Scientist: The target is an Hsp70-like protein from leotiomyceta: MKAGDAQLECVFEVDVNGILRVTATERSSGRSANITISNAVGKLSTSEIEAMVEDAAKFKTKDEAFTKKFEAKQQLESYIGRVEELINDPGLSMRMKKGNKNKIEEALSDAMSQLEIEESSPEDLKKKELALKRAMTKAMATR

The starting antibody Fv, with VH and VL each numbered sequentially, is: VH: QITLKESGPTLVKPTQTLTLTCTFSGFSISTSRITVSWIRQPPGKALEWLALIHWFDYENNNPSLKSRLTVTKDTSKNQVVLTMTNMDPVDTATYYCARVLGGKQAAYWGQGTLVTVSS VL: DIQMTQSPSSLSTSVGDRVTITCRASQGIDDGLAWYQQKPGKAPKLLIYEASKLYSGVASRFSGSGSGTDFTFTISSLQPEDVATYFCQQVDDYPFTFGQGTKLEIK

Structure prediction before any mutation:
């Protein structure tokens, strides 16, 4: 993609934790890039956010490695959220064996810790997602 | 910025109970899924893992210290507390608190506090 | 308890040299091994986790390998700031024991 030819759509999303996600999508190709800004909401001016969007757009079409890591991160974050909802559900949580719940909590903590490591590879993130899935599968099968 | 700091007495007498407090700044131990560990190091010697406590209140203590150790959390004060009974001169060490990743290796360490047990 | 035997106990070498430190576990620990650097008067610093993964902000000249019982820590080209004591730790089964350390010095 070349500057001056780009037709970009930008989506701004803020989650309940104050994490800002910016997705820039090129209209002609449908390719997109995403930037996640942790703990920055409320500290950035409009011009600073616009500069971040511009920087993301410059790199979106050339970074296949960035795309793989972003997808792995989103999948892990999404699955963590689903697991958190399930373990905080009183009906399910009270019926779950304590040993299985502890294993889920350990896998959840491990996955969250992996997300804090900036240099994590897509494979590192996927490994933690699979470990969390295995813990959930075991807990649901033996409830 | 996340920091941990140990506090407590630097000199205790044999048979006394040691109480050390780890105070966290920059994040909350009540809203984060983190595990805290205590580790000590006698002067010039290897590190010794003492205990940990998970955010869900599961505790594991080094069996070589048996029932001498208790680790508790005070989430209202953002603190983790180590209690070690019946101190002996061999327990002289620098004591560290640490945030461990996934309940395993320690990524964030306090600066340590030297505790001397004098007979 | 899983015993961690670290070798050598001390090492003196030159800037630019390749440094190798080994750690052996008394039983299989899969990839549950961490490597730490400790400078005098300081807390340890995590370098390597899960036997081979570089922790955030750690220089790429540090690396780790191995699984099961035999593990290796490598500095590809020794720098003056790498003078320290290095420890391995197993994190596979409680208690999470450390190796005795390797003191690294420059000739």
């Amino acid at each position: 993609m070349k500057a001056g030819d780009a037709q970009l759509e930008c989506v701004f999303e803020v989650d309940v934790n104050g994490i800002l996600r910016v997705t820039a999508t090129e209209r002609s190709s449908g390719r997109s890039a995403n930037i996640t800004i942790s703990n920055a909401v409320g500290k950035l001016s409009t011009s600073e956010i616009e500069a971040m969007v511009e920087d993301a757009a410059k790199f979106k079409t050339k970074d296949e490695a960035f795309t793989k890591k972003f997808e792995a991160k989103q999948q892990l974050e999404s699955y963590i959220g689903r697991v958190e909802e399930l373990i905080n559900d009183p009906g399910l949580s009270m019926r779950m064996k304590k040993g299985n719940k502890n294993k889920i909590e350990e896998a959840l903590s491990d996955a969250m810790s992996q997300l804090e490591i900036e240099e994590s590879s897509p494979e590192d993130l996927k490994k933690k997602e699979l470990a969390l899935k295995r813990a959930m599968t075991k807990a649901m099968a033996t409830r | 910025q996340i920091t941990l700091k140990e506090s407590g007495p630097t000199l205790v007498k044999p048979t006394q109970t040691l109480t050390l407090t780890c105070t966290f700044s920059g994040f909350s131990i009540s809203t984060s899924r983190i595990t805290v560990s205590w580790i000590r190091q006698p002067p010039g010697k290897a590190l010794e893992w003492l205990a940990l406590i998970h955010w869900f209140d599961y505790e594991n203590n080094n069996p070589s210290l048996k029932s001498r150790l208790t680790v508790t959390k005070d989430t209202s004060k953002n603190q983790v507390v180590l209690t070690m009974t019946n101190m002996d001169p061999v327990d002289t060490a620098t004591y560290y608190c640490a945030r461990v990743l996934g309940g395993k290796q320690a990524a964030y360490w306090g600066q340590g506090t030297l505790v001397t047990v004098s007979s | 308890d899983i015993q961690m035997t670290q070798s050598p106990s001390s090492l003196s070498t030159s800037v630019g040299d390749r440094v190798t430190i080994t750690c052996r576990a008394s039983q299989g620990i899969d990839d549950g091994l961490a490597w730490y650097q400790q400078k005098p008067g300081k807390a340890p610093k995590l370098l390597i986790y899960e036997a081979s993964k570089l922790y955030s902000g750690v220089a790429s000249r540090f690396s780790g390998s191995g699984s099961g019982t035999d593990f290796t820590f490598t500095i590809s080209s020794l720098q003056p700031e790498d003078v320290a004591t290095y420890f391995c730790q197993q994190v596979d089964d409680y208690p999470f024991t450390f190796g005795q350390g390797t003191k690294l010095e420059i000739k």

Colleague: All structures and binding outcomes here are computed predictions, not measurements.

Scientist: Can the first trial, VH R33Y in CDR-H1, be regarded as beneficial for engaging the target?

Colleague: No, it is predicted to be strongly detrimental. The arginine lies against target E84 and M112 and forms a salt bridge with E84. Tyrosine gives up that charge, but no reliable pose emerges to explain the loss.

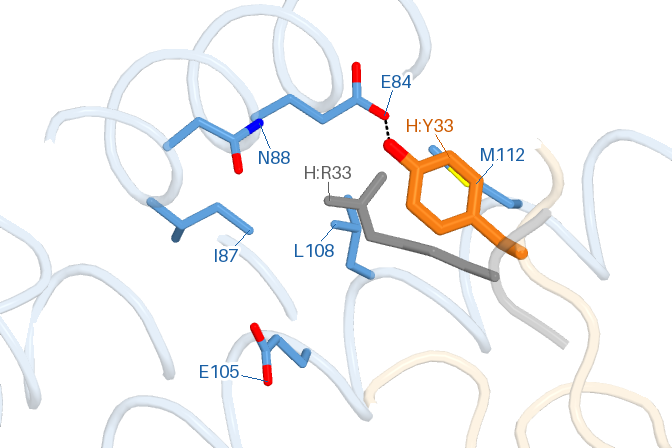
VH R33Y, with the old side chain gray, the new one orange, and target residues including E84, L108 and M112 blue. The close-ups each come from a single predicted structure, whose polar contacts are dashed; the text goes by what most predictions agree on, which may be fewer bonds.

Scientist: How do you rate VH H54F, F56N and Y58R together, in CDR-H2?

Colleague: Beneficial, most likely, making this the current lead. VH F54 rests against target E106, which histidine only grazed. VH N56 trades phenylalanine's packing against target N102 and E105 for a hydrogen bond to E105. VH R58 presses against target N102, which tyrosine hardly reached, and forms a salt bridge with E106. Polar and positive groups plausibly suit this acidic helix, though no single replacement can take the credit.

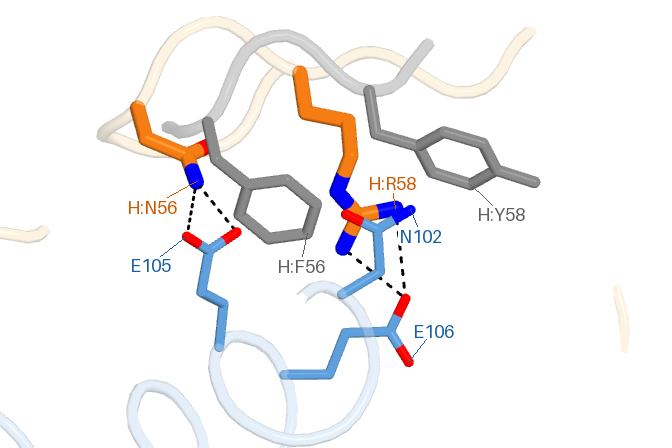
VH Y58R and F56N beside target N102, E105 and E106.

Scientist: Can a variant with VH N56H, VH G102L and VL S56I out-bind the current lead?

Colleague: No, it is predicted to fall far short. VH H56 still hydrogen-bonds to target E105, and VH L102 keeps the backbone bond to target S113 while reaching I117. However, VL I56 loses serine's hydrogen bond to target E119. The binder also shifts, gaining some contacts but breaking the links from VH R58 to target E106 and from VL Y49 to target Q114. Any of the three could contribute.

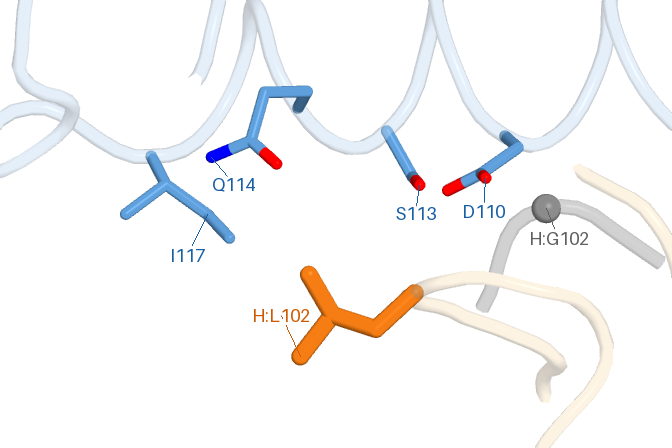
VH G102L near target S113, Q114 and I117, with the old binder overlaid on the new pose.

Scientist: Is VH G102P, in CDR-H3, beneficial for engagement?

Colleague: No, it is modelled as highly detrimental, with no dependable pose. Glycine's backbone hydrogen-bonds to target S113, and proline's rigid ring may prevent the loop from taking the same shape.

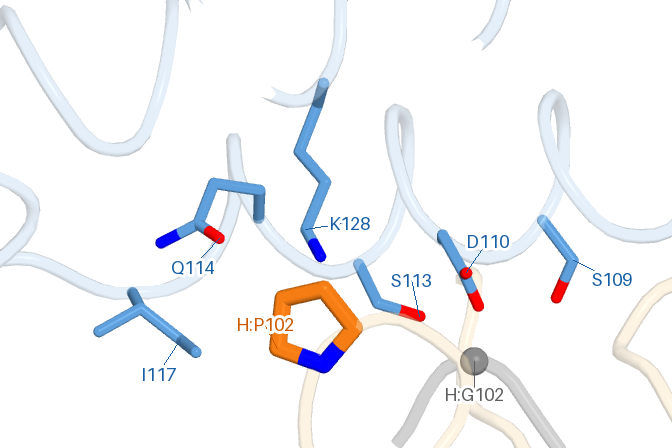
VH G102P near target D110, S113 and Q114.

Scientist: Rate VH R33Y, this time on the lead with the altered CDR-H2.

Colleague: Beneficial, most likely, and it is carried forward. Arginine offered a salt bridge to target E84 and contact with M112. Tyrosine hydrogen-bonds to E84, lies against target E84, L108, S109 and M112, and adds a backbone hydrogen bond with S109. Its ring seems to suit this partly nonpolar patch. Since it fares badly in the starting design, its benefit apparently depends on the CDR-H2 replacements.

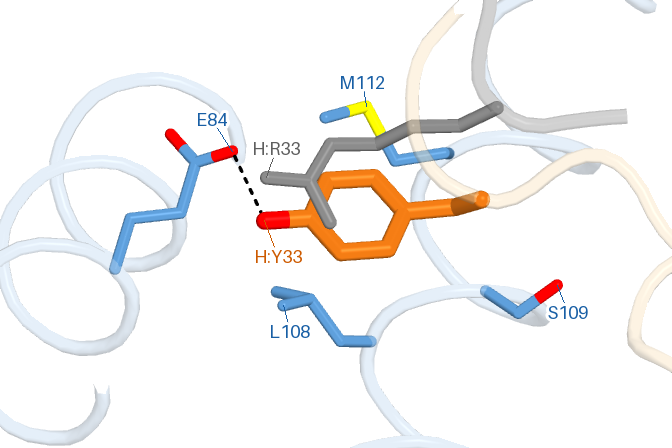
VH R33Y beside target E84, L108, S109 and M112.

Scientist: With that tyrosine in place, can VH G102P out-bind the current lead?

Colleague: No, its computed binding falls far short. Proline touches target D110, S113, Q114, I117 and K128, but loses the backbone bond to S113. The binder moves, pulling VH Y33 off target E84 and L108. New packing evidently need not make up for what it displaces.

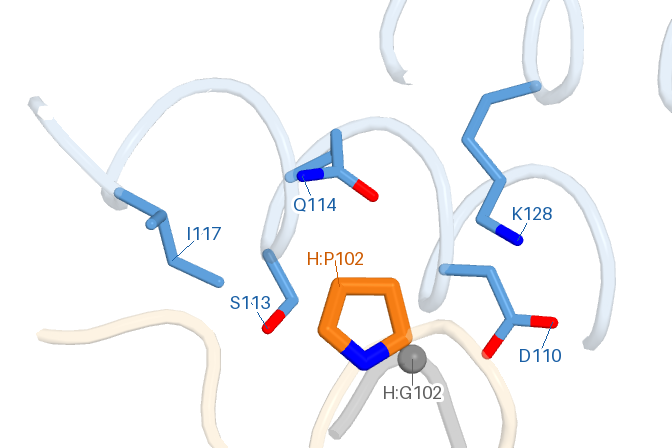
VH G102P among target D110, S113, I117 and K128, with the old binder overlaid on the new pose.

Scientist: Can VH Y33T, VH R58L and VL S56R together be considered beneficial?

Colleague: No, the prediction is strongly unfavorable, and the variant cannot be placed with confidence. It removes the VH Y33 ring, the VH R58 bonds to target N102 and E106, and the VL serine that bonds to target E119. Their separate costs are unclear from this trial.

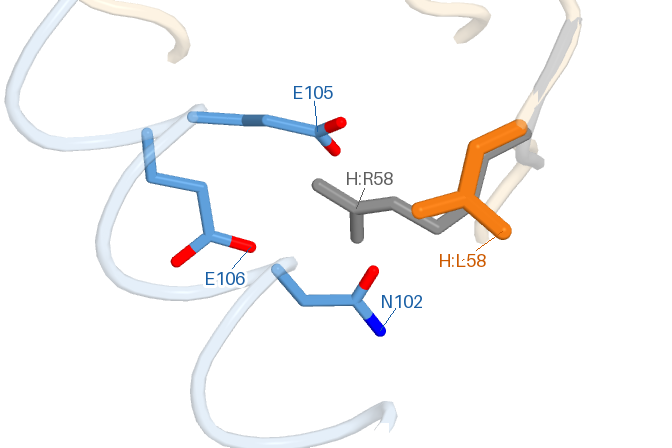
VH R58L near target N102, E105 and E106, with the variant overlaid on the earlier design's pose.

Scientist: How would you rate VH A106L, in CDR-H3?

Colleague: Very harmful, most likely. The alanine makes no lasting contact with the target, and the variant has no trustworthy pose, so contacts do not explain it. A larger side chain might disturb the loop's own packing.

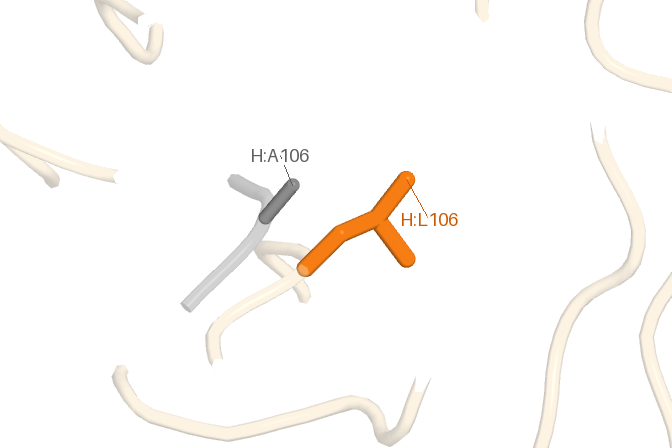
VH A106L, with no target residue near enough to draw.

Scientist: Can VL E50Y, in CDR-L2, out-bind the current lead?

Colleague: No, it is expected to bind far worse, and its placement is uncertain. Although glutamate sits near the like charge of target D110, it forms salt bridges with target K127 and K128. Neutral tyrosine cannot, which probably outweighs any relief from repulsion.

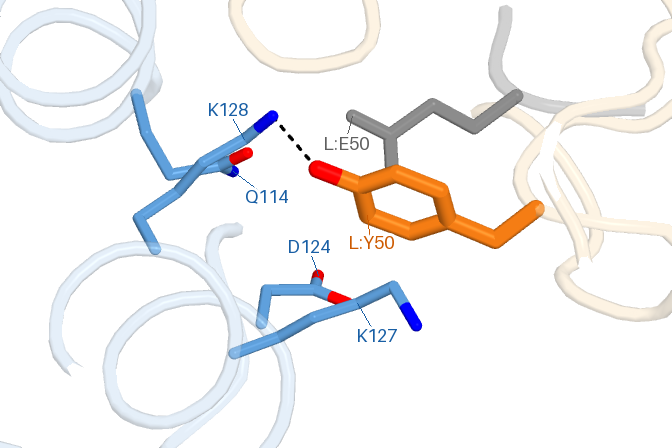
VL E50Y near target D124, K127 and K128.

Scientist: Is VL S56R alone, in the same loop, beneficial?

Colleague: No, it is predicted to be detrimental. Serine's hydrogen bond to target E119 gives way to one between arginine and the backbone of target E116. No salt bridge appears despite the nearby acids, so the short side chain may simply fit better.

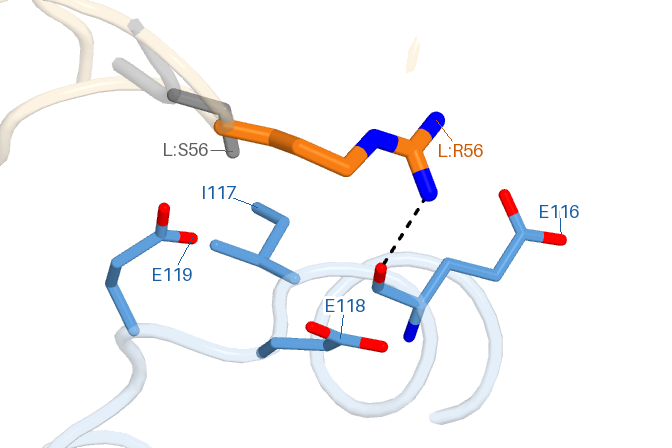
VL S56R beside target E116, I117, E118 and E119.

Scientist: Rate VH G102A for its effect on binding.

Colleague: Very harmful, most likely. Alanine keeps the backbone bond to target S113 and adds contact with D110, so the contacts show no obvious cause. Given the proline trials, I infer that this spot needs glycine's small size or backbone freedom.

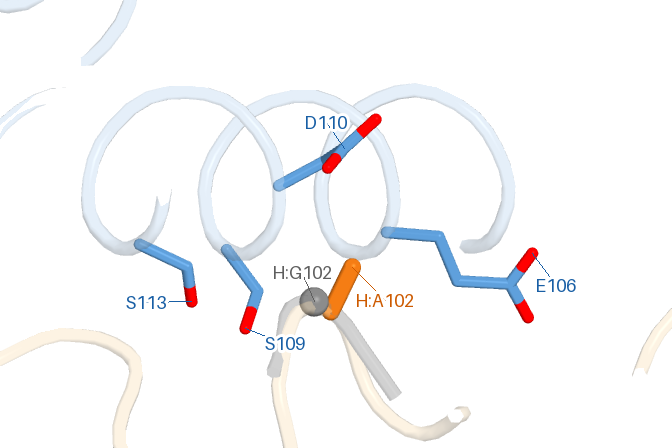
VH G102A beside target S109, D110 and S113.

Scientist: Can the framework replacement VL Y49R out-bind the current lead?

Colleague: No, it falls short in the prediction. Both residues hydrogen-bond to target Q114 and lean on I117, leaving the difference unexplained. Perhaps a flat ring covers the isoleucine better than a flexible, charged chain does.

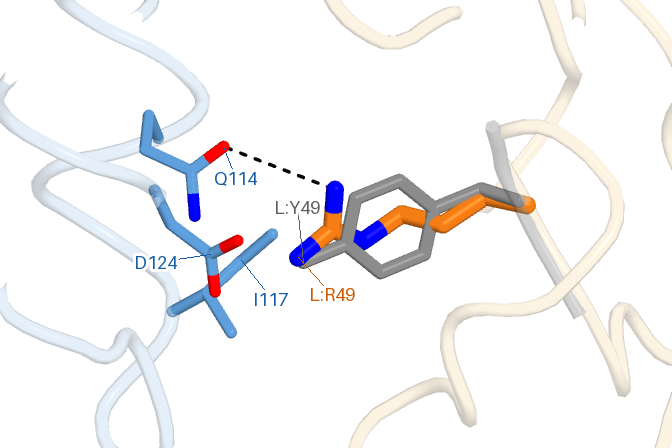
VL Y49R beside target Q114, I117 and D124.

Scientist: Can VH T35V, in CDR-H1, be regarded as beneficial?

Colleague: Yes, it is predicted to help, and it joins the current lead. Threonine and valine both only brush target S109, but VH R58 gains a salt bridge to target E105. Exchanging a hydroxyl for a methyl may act indirectly, by settling the neighboring loops.

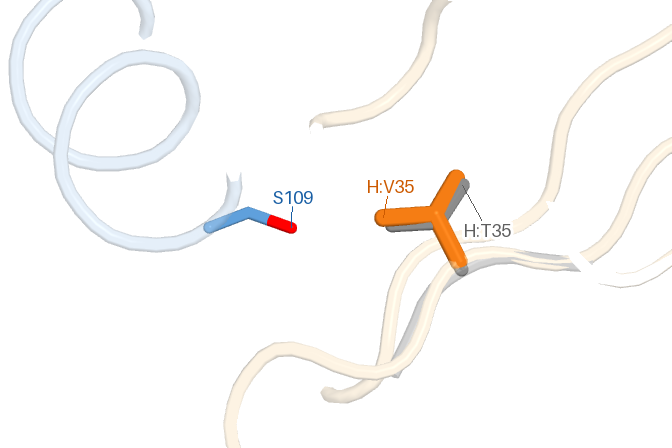
VH T35V beside target S109.

Scientist: How does VH G102A rate with that valine present?

Colleague: Again very harmful, most likely. Alanine still bonds to target S113 and touches D110, while VH R58 loses its new bridge to target E105. That cannot be the whole explanation, since alanine also fares badly in the lead lacking that bridge.

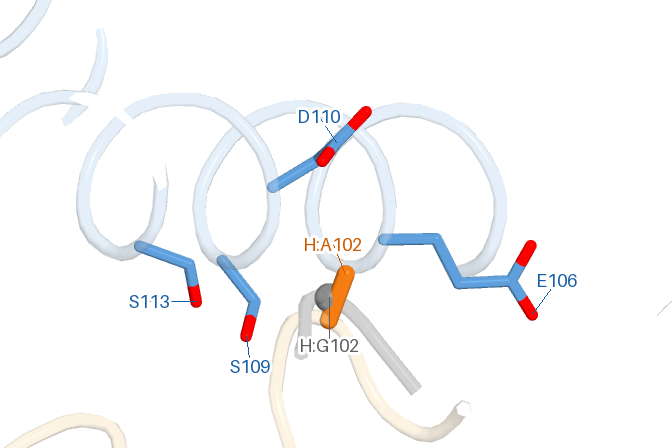
VH G102A near target E106, S109, D110 and S113.

Scientist: Can VH T31D, in CDR-H1, out-bind the current lead?

Colleague: No, the prediction is roughly a tie, so threonine stays. Neither residue holds a steady contact with the target, which probably leaves the added charge little to act on.

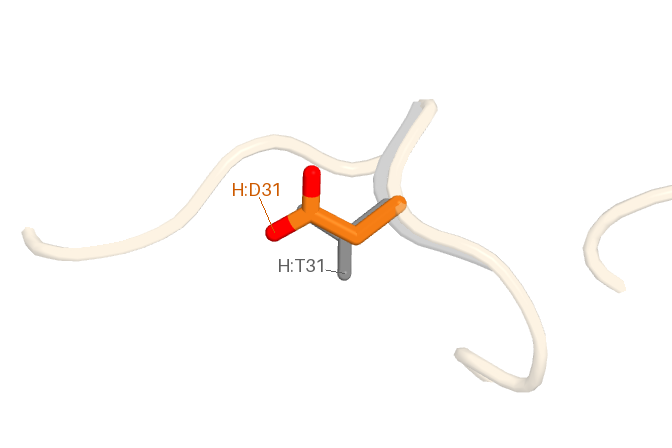
VH T31D, with no target residue near enough to draw.

Scientist: Which design is best overall?

Colleague: The one with VH R33Y, T35V, H54F, F56N and Y58R, and VL unchanged. It is predicted to bind far better than the start, with moderate confidence in its interface: VH: QITLKESGPTLVKPTQTLTLTCTFSGFSISTSYIVVSWIRQPPGKALEWLALIFWNDRENNNPSLKSRLTVTKDTSKNQVVLTMTNMDPVDTATYYCARVLGGKQAAYWGQGTLVTVSS VL: DIQMTQSPSSLSTSVGDRVTITCRASQGIDDGLAWYQQKPGKAPKLLIYEASKLYSGVASRFSGSGSGTDFTFTISSLQPEDVATYFCQQVDDYPFTFGQGTKLEIK

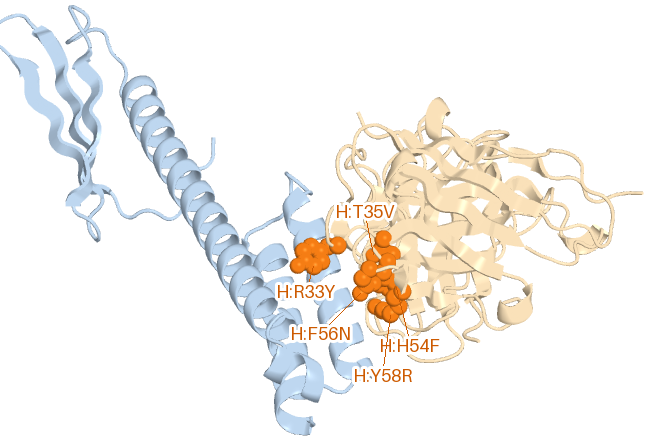
The final complex, with the target pale blue, the binder pale orange and the changed side chains as orange spheres.

Scientist: What does this target want from a binder?

Colleague: The predictions favor VH F54, N56 and R58 as an aromatic, polar and positive set against target N102, E105 and E106, alongside VH W55. With that set present, they favor tyrosine at VH 33, spanning target E84, L108, S109 and M112, and nonpolar valine at VH 35. VH 102 is best left as glycine against target S113.

Complementary charges also line the modelled interface: VH R99 and K104 meet target E116 and D110 respectively, VL D31 and E50 meet target K127, VL E50 also reaches target K128, and VL K53 meets target D124. Of these, only VL E50 is tested by a replacement.

The predictions argue against tyrosine at VL 50, against arginine in place of the VL Y49 ring or the short, polar VL S56, and against added bulk at VH 102 or 106.